Nanobody mutations against a Marvinvirus helix-turn-helix protein

The target is a helix-turn-helix DNA binding protein from Marvinvirus.

Target sequence: MGADQYPEFKKITEPVFADVEAIVMMARDRYYLPLKAVERRVAAHLMHRSGMCYQEIAEVMRVRKRSVERYLEHPVPPIYDIDENGQRVSVSIETLTNMSVEVDTIAV

Starting nanobody, numbered sequentially along the chain: QVKLEESGGGSVQTGGSLRLTCAASGRTNIFFSIGWFRQAPGKEREFVSGINLIYESTGYADSVKGRFTISRDNAKNTVDLQMNSLKPEDTAIYYCAASEDFKYKTDPADYDYWGQGTQVTVSS

All structures and changes in binding described here are computational predictions, and none has been checked by experiment.

Trial 1. What do the binder mutations F31E, Y55W and Y104K do to the starting baseline? Phe31 grazes target Arg28 and Met99. Tyr55 hydrogen-bonds to target Asp81 and lies against Val20, Asp83, Val89 and Val91, while Tyr104 hydrogen-bonds to target Glu84 and Asn85.

Result: Predicted binding is greatly reduced, and no reliable pose emerges. Replacing both tyrosines probably costs too much packing and hydrogen bonding.

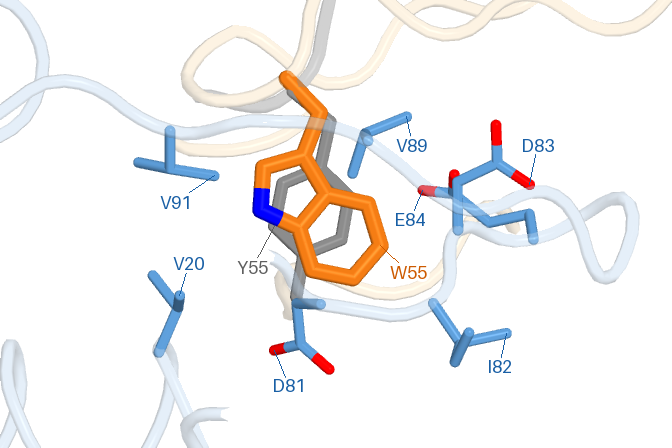
Y55W overlaid on the earlier pose near target Asp81 and Val89, with the old side chain gray, the new one orange and target residues blue. Only one of the repeated predictions is pictured each time, with dashes for its possible hydrogen bonds; the text counts only contacts that most of the models share.

Trial 2. How do L53F and Y55R fare? Leu53 only brushes target Met99, and Tyr55 is bonded to target Asp81.

Result: The pair is predicted to be very harmful, leaving no dependable pose. Arginine could complement the target's aspartates, but it may be a poor substitute for a ring against the valines.

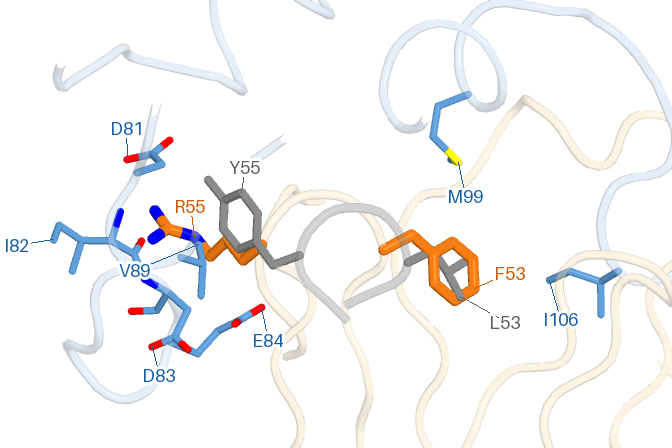
Y55R and L53F overlaid on the earlier pose near target Asp81, Asp83 and Met99.

Trial 3. What follows from N29T and Y104N? Asn29 makes a backbone hydrogen bond to target Arg28, and Tyr104 rests against target Glu84.

Result: Computed binding goes down sharply, and the pose is uncertain. Asparagine at 104 may offer too little packing surface, though N29T could share the cost.

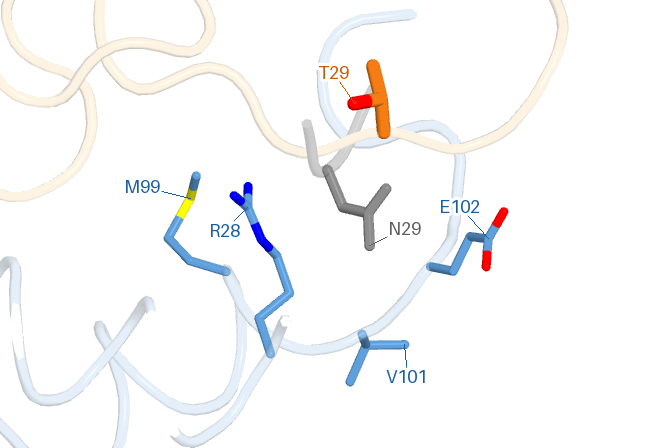
N29T overlaid on the earlier pose near target Arg28 and Val101.

Trial 4. What about N52M, Y55F and S57I? Asn52 and Ser57 hydrogen-bond to target Glu84, and Tyr55 to target Asp81.

Result: The variant is far inferior by the score and cannot be placed reliably. None of the new side chains can donate a hydrogen bond, which likely leaves both carboxylates short of partners.

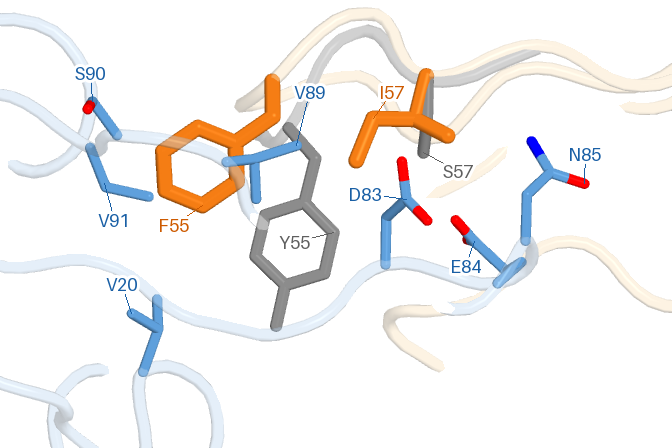
Y55F and S57I overlaid on the earlier pose near target Asp83, Glu84 and Val89.

Trial 5. How do G26F, F102L and T106K compare? Gly26 grazes target Val103, Phe102 lies against target Val20, Glu21 and Val24, and Thr106 has no lasting contact.

Result: This variant is predicted to bind more tightly and becomes the baseline. Leu102 meets target Val20 and Met99, while Phe26 and Lys106 make no lasting contact. Binder Lys103 gains a salt bridge to target Asp81, although binder Phe32 leaves target Val24 and binder Asp101 nears the like-charged target Glu21. The smaller leucine may let CDR3 settle into that salt bridge.

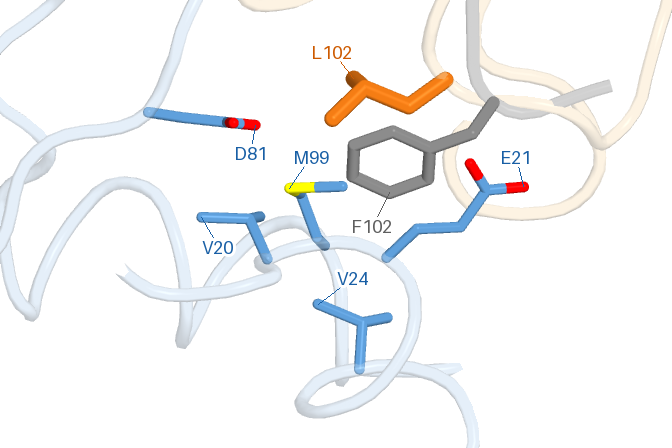
F102L with target Val20, Val24 and Met99.

Trial 6. What happens with R27K and Y55H? Arg27 forms a salt bridge with target Glu102, and Tyr55 spans target Asp81, Asp83, Val89 and Val91.

Result: Predicted binding is heavily reduced, with no trustworthy pose. Lysine keeps the charge, so the likelier cause is histidine's shorter reach toward target Asp81.

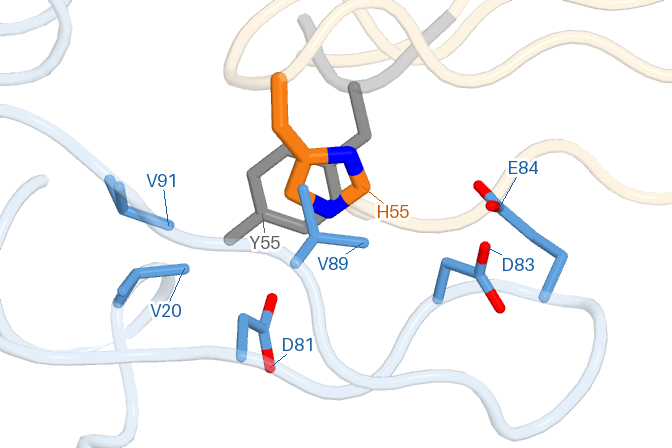
Y55H with target Asp81, Val89 and Val91.

Trial 7. What is the effect of F32W, N52D and I54N? Phe32 and Ile54 lean on target Met99, and Asn52 bonds to target Glu84.

Result: The set is predicted to be very harmful, and no convincing pose appears. Aspartate would probably repel the glutamate, and asparagine gives up hydrophobic contact with the methionine.

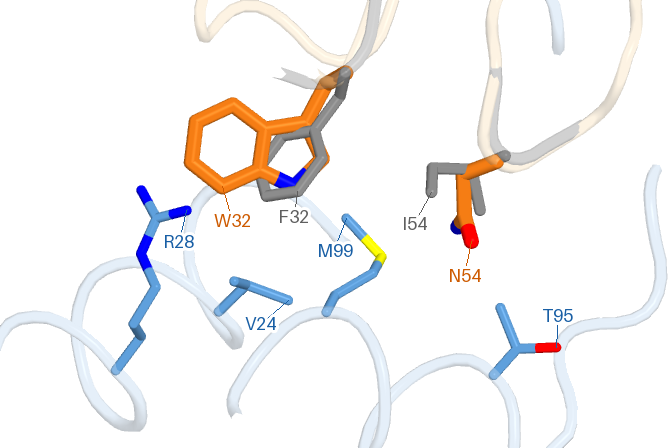
F32W and I54N overlaid on the earlier pose near target Arg28 and Met99.

Trial 8. What do D101I and Y104W bring? Asp101 sits near target Glu21, and Tyr104 holds target Glu84 through packing and a backbone hydrogen bond.

Result: Computed binding goes up, and both mutations join the baseline. Ile101 just brushes target Glu21, against which binder Leu102 now packs, and Trp104 keeps both contacts with target Glu84. Relief of charge repulsion is a plausible reason, though the larger ring may also help.

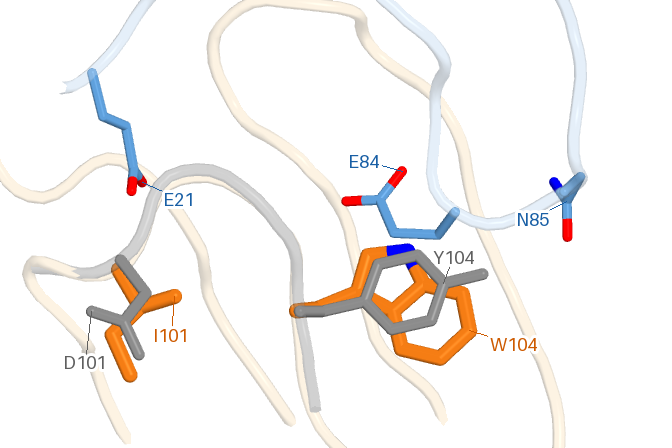
Y104W and D101I with target Glu21, Glu84 and Asn85.

Trial 9. How do Y55F and K103H perform? Tyr55 and Lys103 both engage target Asp81, and the lysine also bonds to the backbone of target Ile82.

Result: The variant is predicted to bind far more weakly and has no reliable pose. Target Asp81 probably loses both partners, since phenylalanine lacks the hydroxyl and histidine is short and mostly neutral.

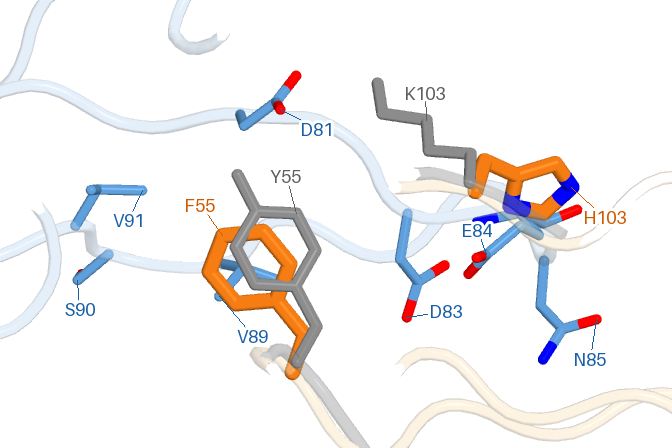
Y55F and K103H overlaid on the earlier pose near target Asp81 and Glu84.

Trial 10. What comes of I30L, N52R and W104F? Ile30 touches target Val103, while Asn52 and Trp104 both contact target Glu84.

Result: By the score this is far inferior, and its placement is uncertain. Despite its favorable charge, arginine may be too long for the space beside the glutamate.

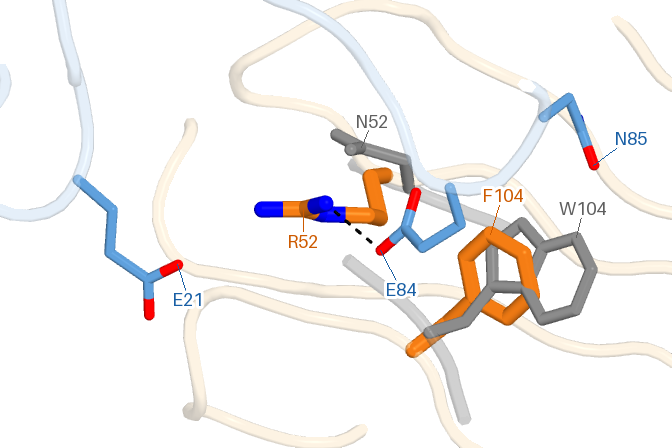
N52R and W104F with target Glu84 and Asn85.

Trial 11. What about F26E, I30M and I101N? Phe26 now skims target Val103 through Ile106, Ile30 packs against target Val103, and Ile101 grazes target Glu21.

Result: Predicted binding is reduced. Glu26 only brushes target Val108, Met30 has no lasting contact, and Asn101 still grazes target Glu21. Lost hydrophobic contact with the target's tail may be responsible.

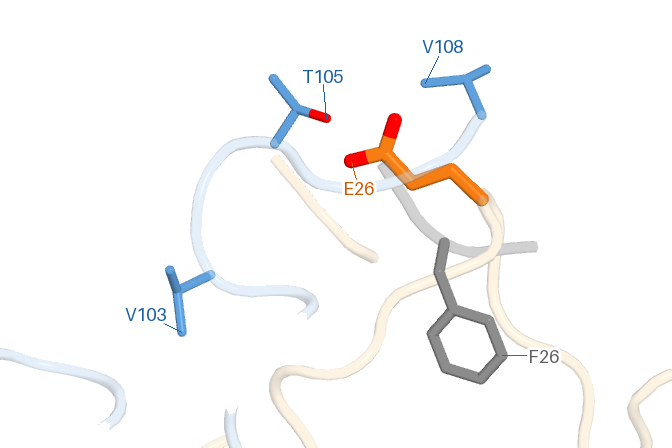
F26E with target Val103, Thr105 and Val108.

Trial 12. How do F32Y, E100S and D112Q fare? Phe32 rests on target Met99, and neither acidic residue has a lasting contact.

Result: Together they are predicted to be helpful and are carried forward. Tyr32 keeps the packing and adds hydrogen bonds to target Arg28 and the Met99 backbone. Ser100 brushes target Glu21, and Gln112 stays clear. Both the added hydroxyl and the removal of negative charge near an acidic surface could contribute.

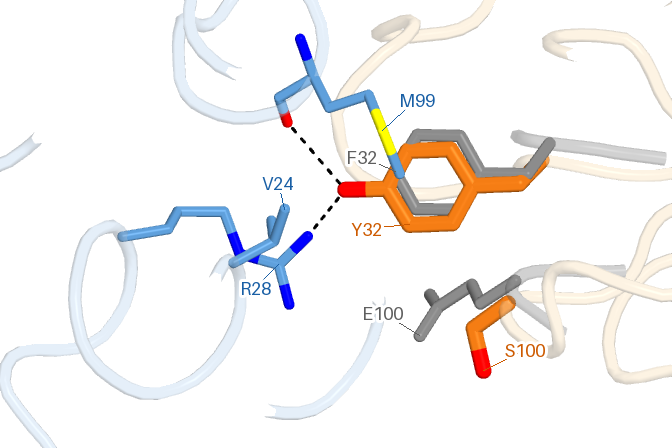
F32Y and E100S with target Val24, Arg28 and Met99.

Trial 13. What do S57R and W104H do? Ser57 touches target Asp83 and bonds to Glu84, the target residue that Trp104 also holds.

Result: Computed binding goes down steeply. Arg57 forms salt bridges with both acids, but His104 hardly reaches target Glu84 and the pose shifts. Binder Tyr32 loses both hydrogen bonds, and binder Asn29 loses one to target Val101. The new salt bridges and some fresh packing apparently cannot compensate.

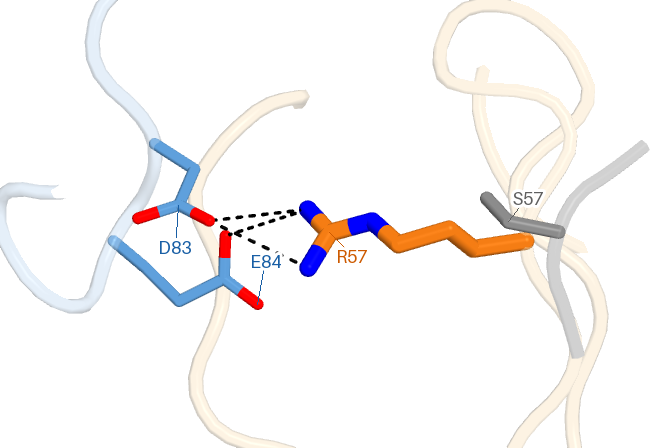
S57R with target Asp83 and Glu84, the old binder overlaid on the new pose.

Trial 14. What follows from Y55F, S57Y and W104R? Tyr55 bonds to target Asp81, and Ser57 and Trp104 to target Glu84.

Result: The variant is predicted to bind much more weakly, without a dependable pose. The hydroxyl at 55 is gone again, and tyrosine may overfill the serine's place.

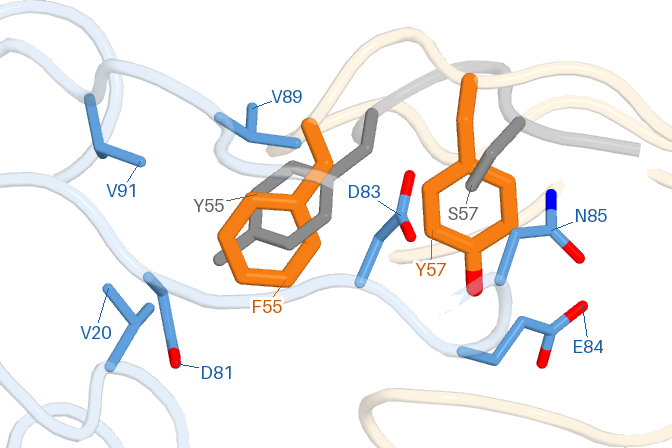
Y55F and S57Y with target Asp81, Asp83 and Glu84.

Trial 15. How do Y32A, K103R and W104Q compare? Tyr32 links target Arg28 and Met99, Lys103 engages target Asp81, Ile82 and Glu84, and Trp104 holds target Glu84.

Result: Predicted binding is greatly reduced. Arg103 and Gln104 preserve their predecessors' contacts, but Ala32 only grazes target Met99. The pose moves, and binder Asn29 and Leu102 each lose a hydrogen bond. Removing the tyrosine is the likeliest cause, though it is not tested alone.

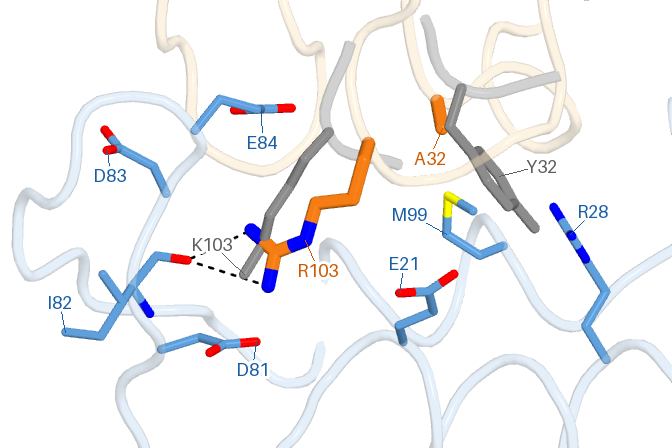
K103R and Y32A with target Arg28, Asp81 and Met99.

Trial 16. What happens with N29K, I54F and T58S? Asn29 bonds to target Arg28 and Val101, Ile54 touches target Met99, and Thr58 has a backbone bond to target Asn85.

Result: Predicted binding is essentially unchanged, so the baseline stays. Lys29 merely brushes target Val103, Phe54 covers target Asn98 and Met99, and Ser58 keeps the backbone bond. Added packing at 54 may offset the losses at 29.

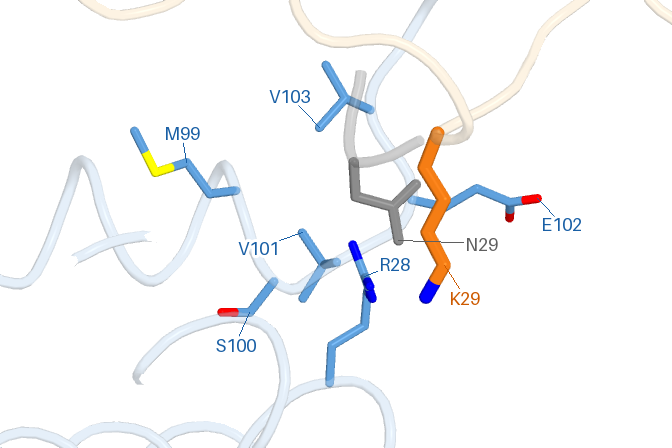
N29K with target Arg28, Val101 and Val103.

Trial 17. What is the effect of N29R, S57D and S100I? Asn29 bonds to target Arg28 and Val101, Ser57 adjoins target Asp83 and Glu84, and Ser100 grazes target Glu21.

Result: The combination is predicted to be very harmful and yields no reliable pose. Since a positive charge at 29 passed in the previous trial, placing aspartate beside two target acids seems the likelier problem.

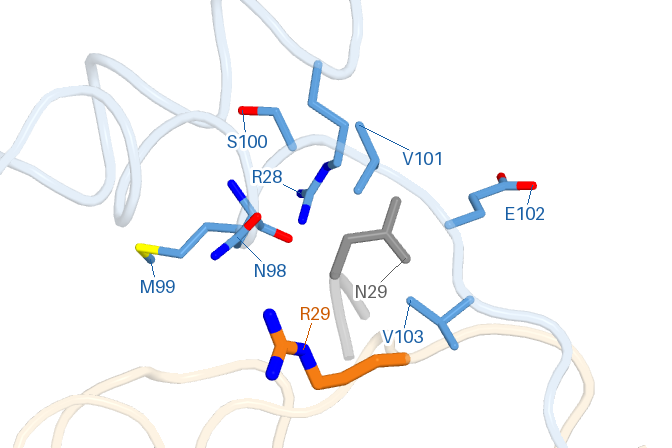
N29R overlaid on the earlier pose near target Arg28 and Val101.

Trial 18. What do I101K, L102F and K106T do? Ile101 grazes target Glu21, Leu102 contacts target Glu21 and Met99, and Lys106 has no lasting contact.

Result: The variant is far inferior by the score. Lys101 and Thr106 find no steady partner, and Phe102 returns to target Val20, Glu21 and Val24. The salt bridge from binder Lys103 to target Asp81 disappears, as does the bond from binder Asn29 to target Val101. This fits the idea that leucine helps seat CDR3, without proving it.

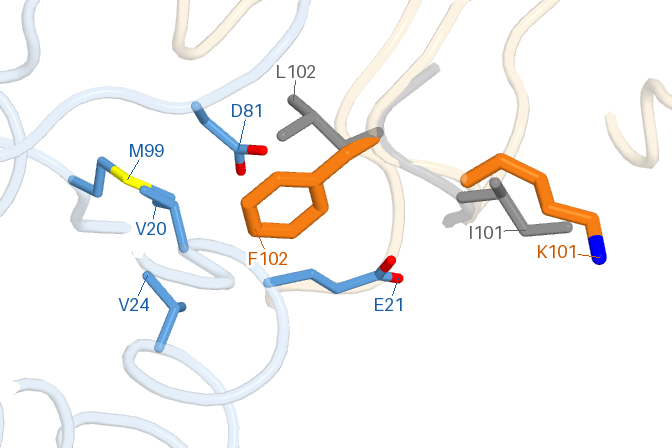
L102F and I101K with target Val20, Glu21 and Val24.

The best design is that of trial 12, carrying G26F, F32Y, E100S, D101I, F102L, Y104W, T106K and D112Q. It has a confidently modelled interface and is predicted to bind far more tightly than the start.

Final sequence: QVKLEESGGGSVQTGGSLRLTCAASFRTNIFYSIGWFRQAPGKEREFVSGINLIYESTGYADSVKGRFTISRDNAKNTVDLQMNSLKPEDTAIYYCAASSILKWKKDPADYQYWGQGTQVTVSS

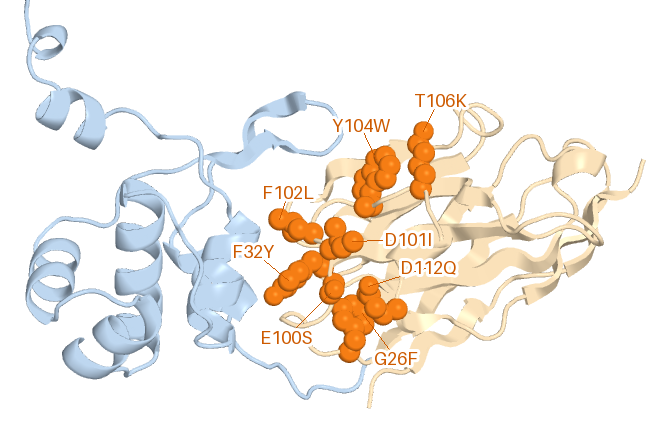
The final complex, with the target pale blue, the binder pale orange and side chains that differ from the start as orange spheres.

Although no mutation is tested alone, the predictions favor a consistent pattern. The target's acidic stretch of Asp81, Asp83 and Glu84 is best met by binder Tyr55, small neutral hydrogen-bond donors at 52 and 57, a long positive side chain at 103, and tryptophan or tyrosine at 104. Around target Met99, they favor leucine at binder position 102, a hydrophobic residue at 54, and tyrosine at 32, which also reaches target Arg28. Binder Arg27 and Asn29 add contacts along the target's tail, though the asparagine appears replaceable.

The predictions argue against replacing binder Tyr55, even with another aromatic, against bulky side chains at 52 or 57, and against acidic residues facing target Glu21, Asp83 or Glu84. Added positive charge is not enough in itself, since new salt bridges can come with a shifted pose and lost hydrogen bonds elsewhere.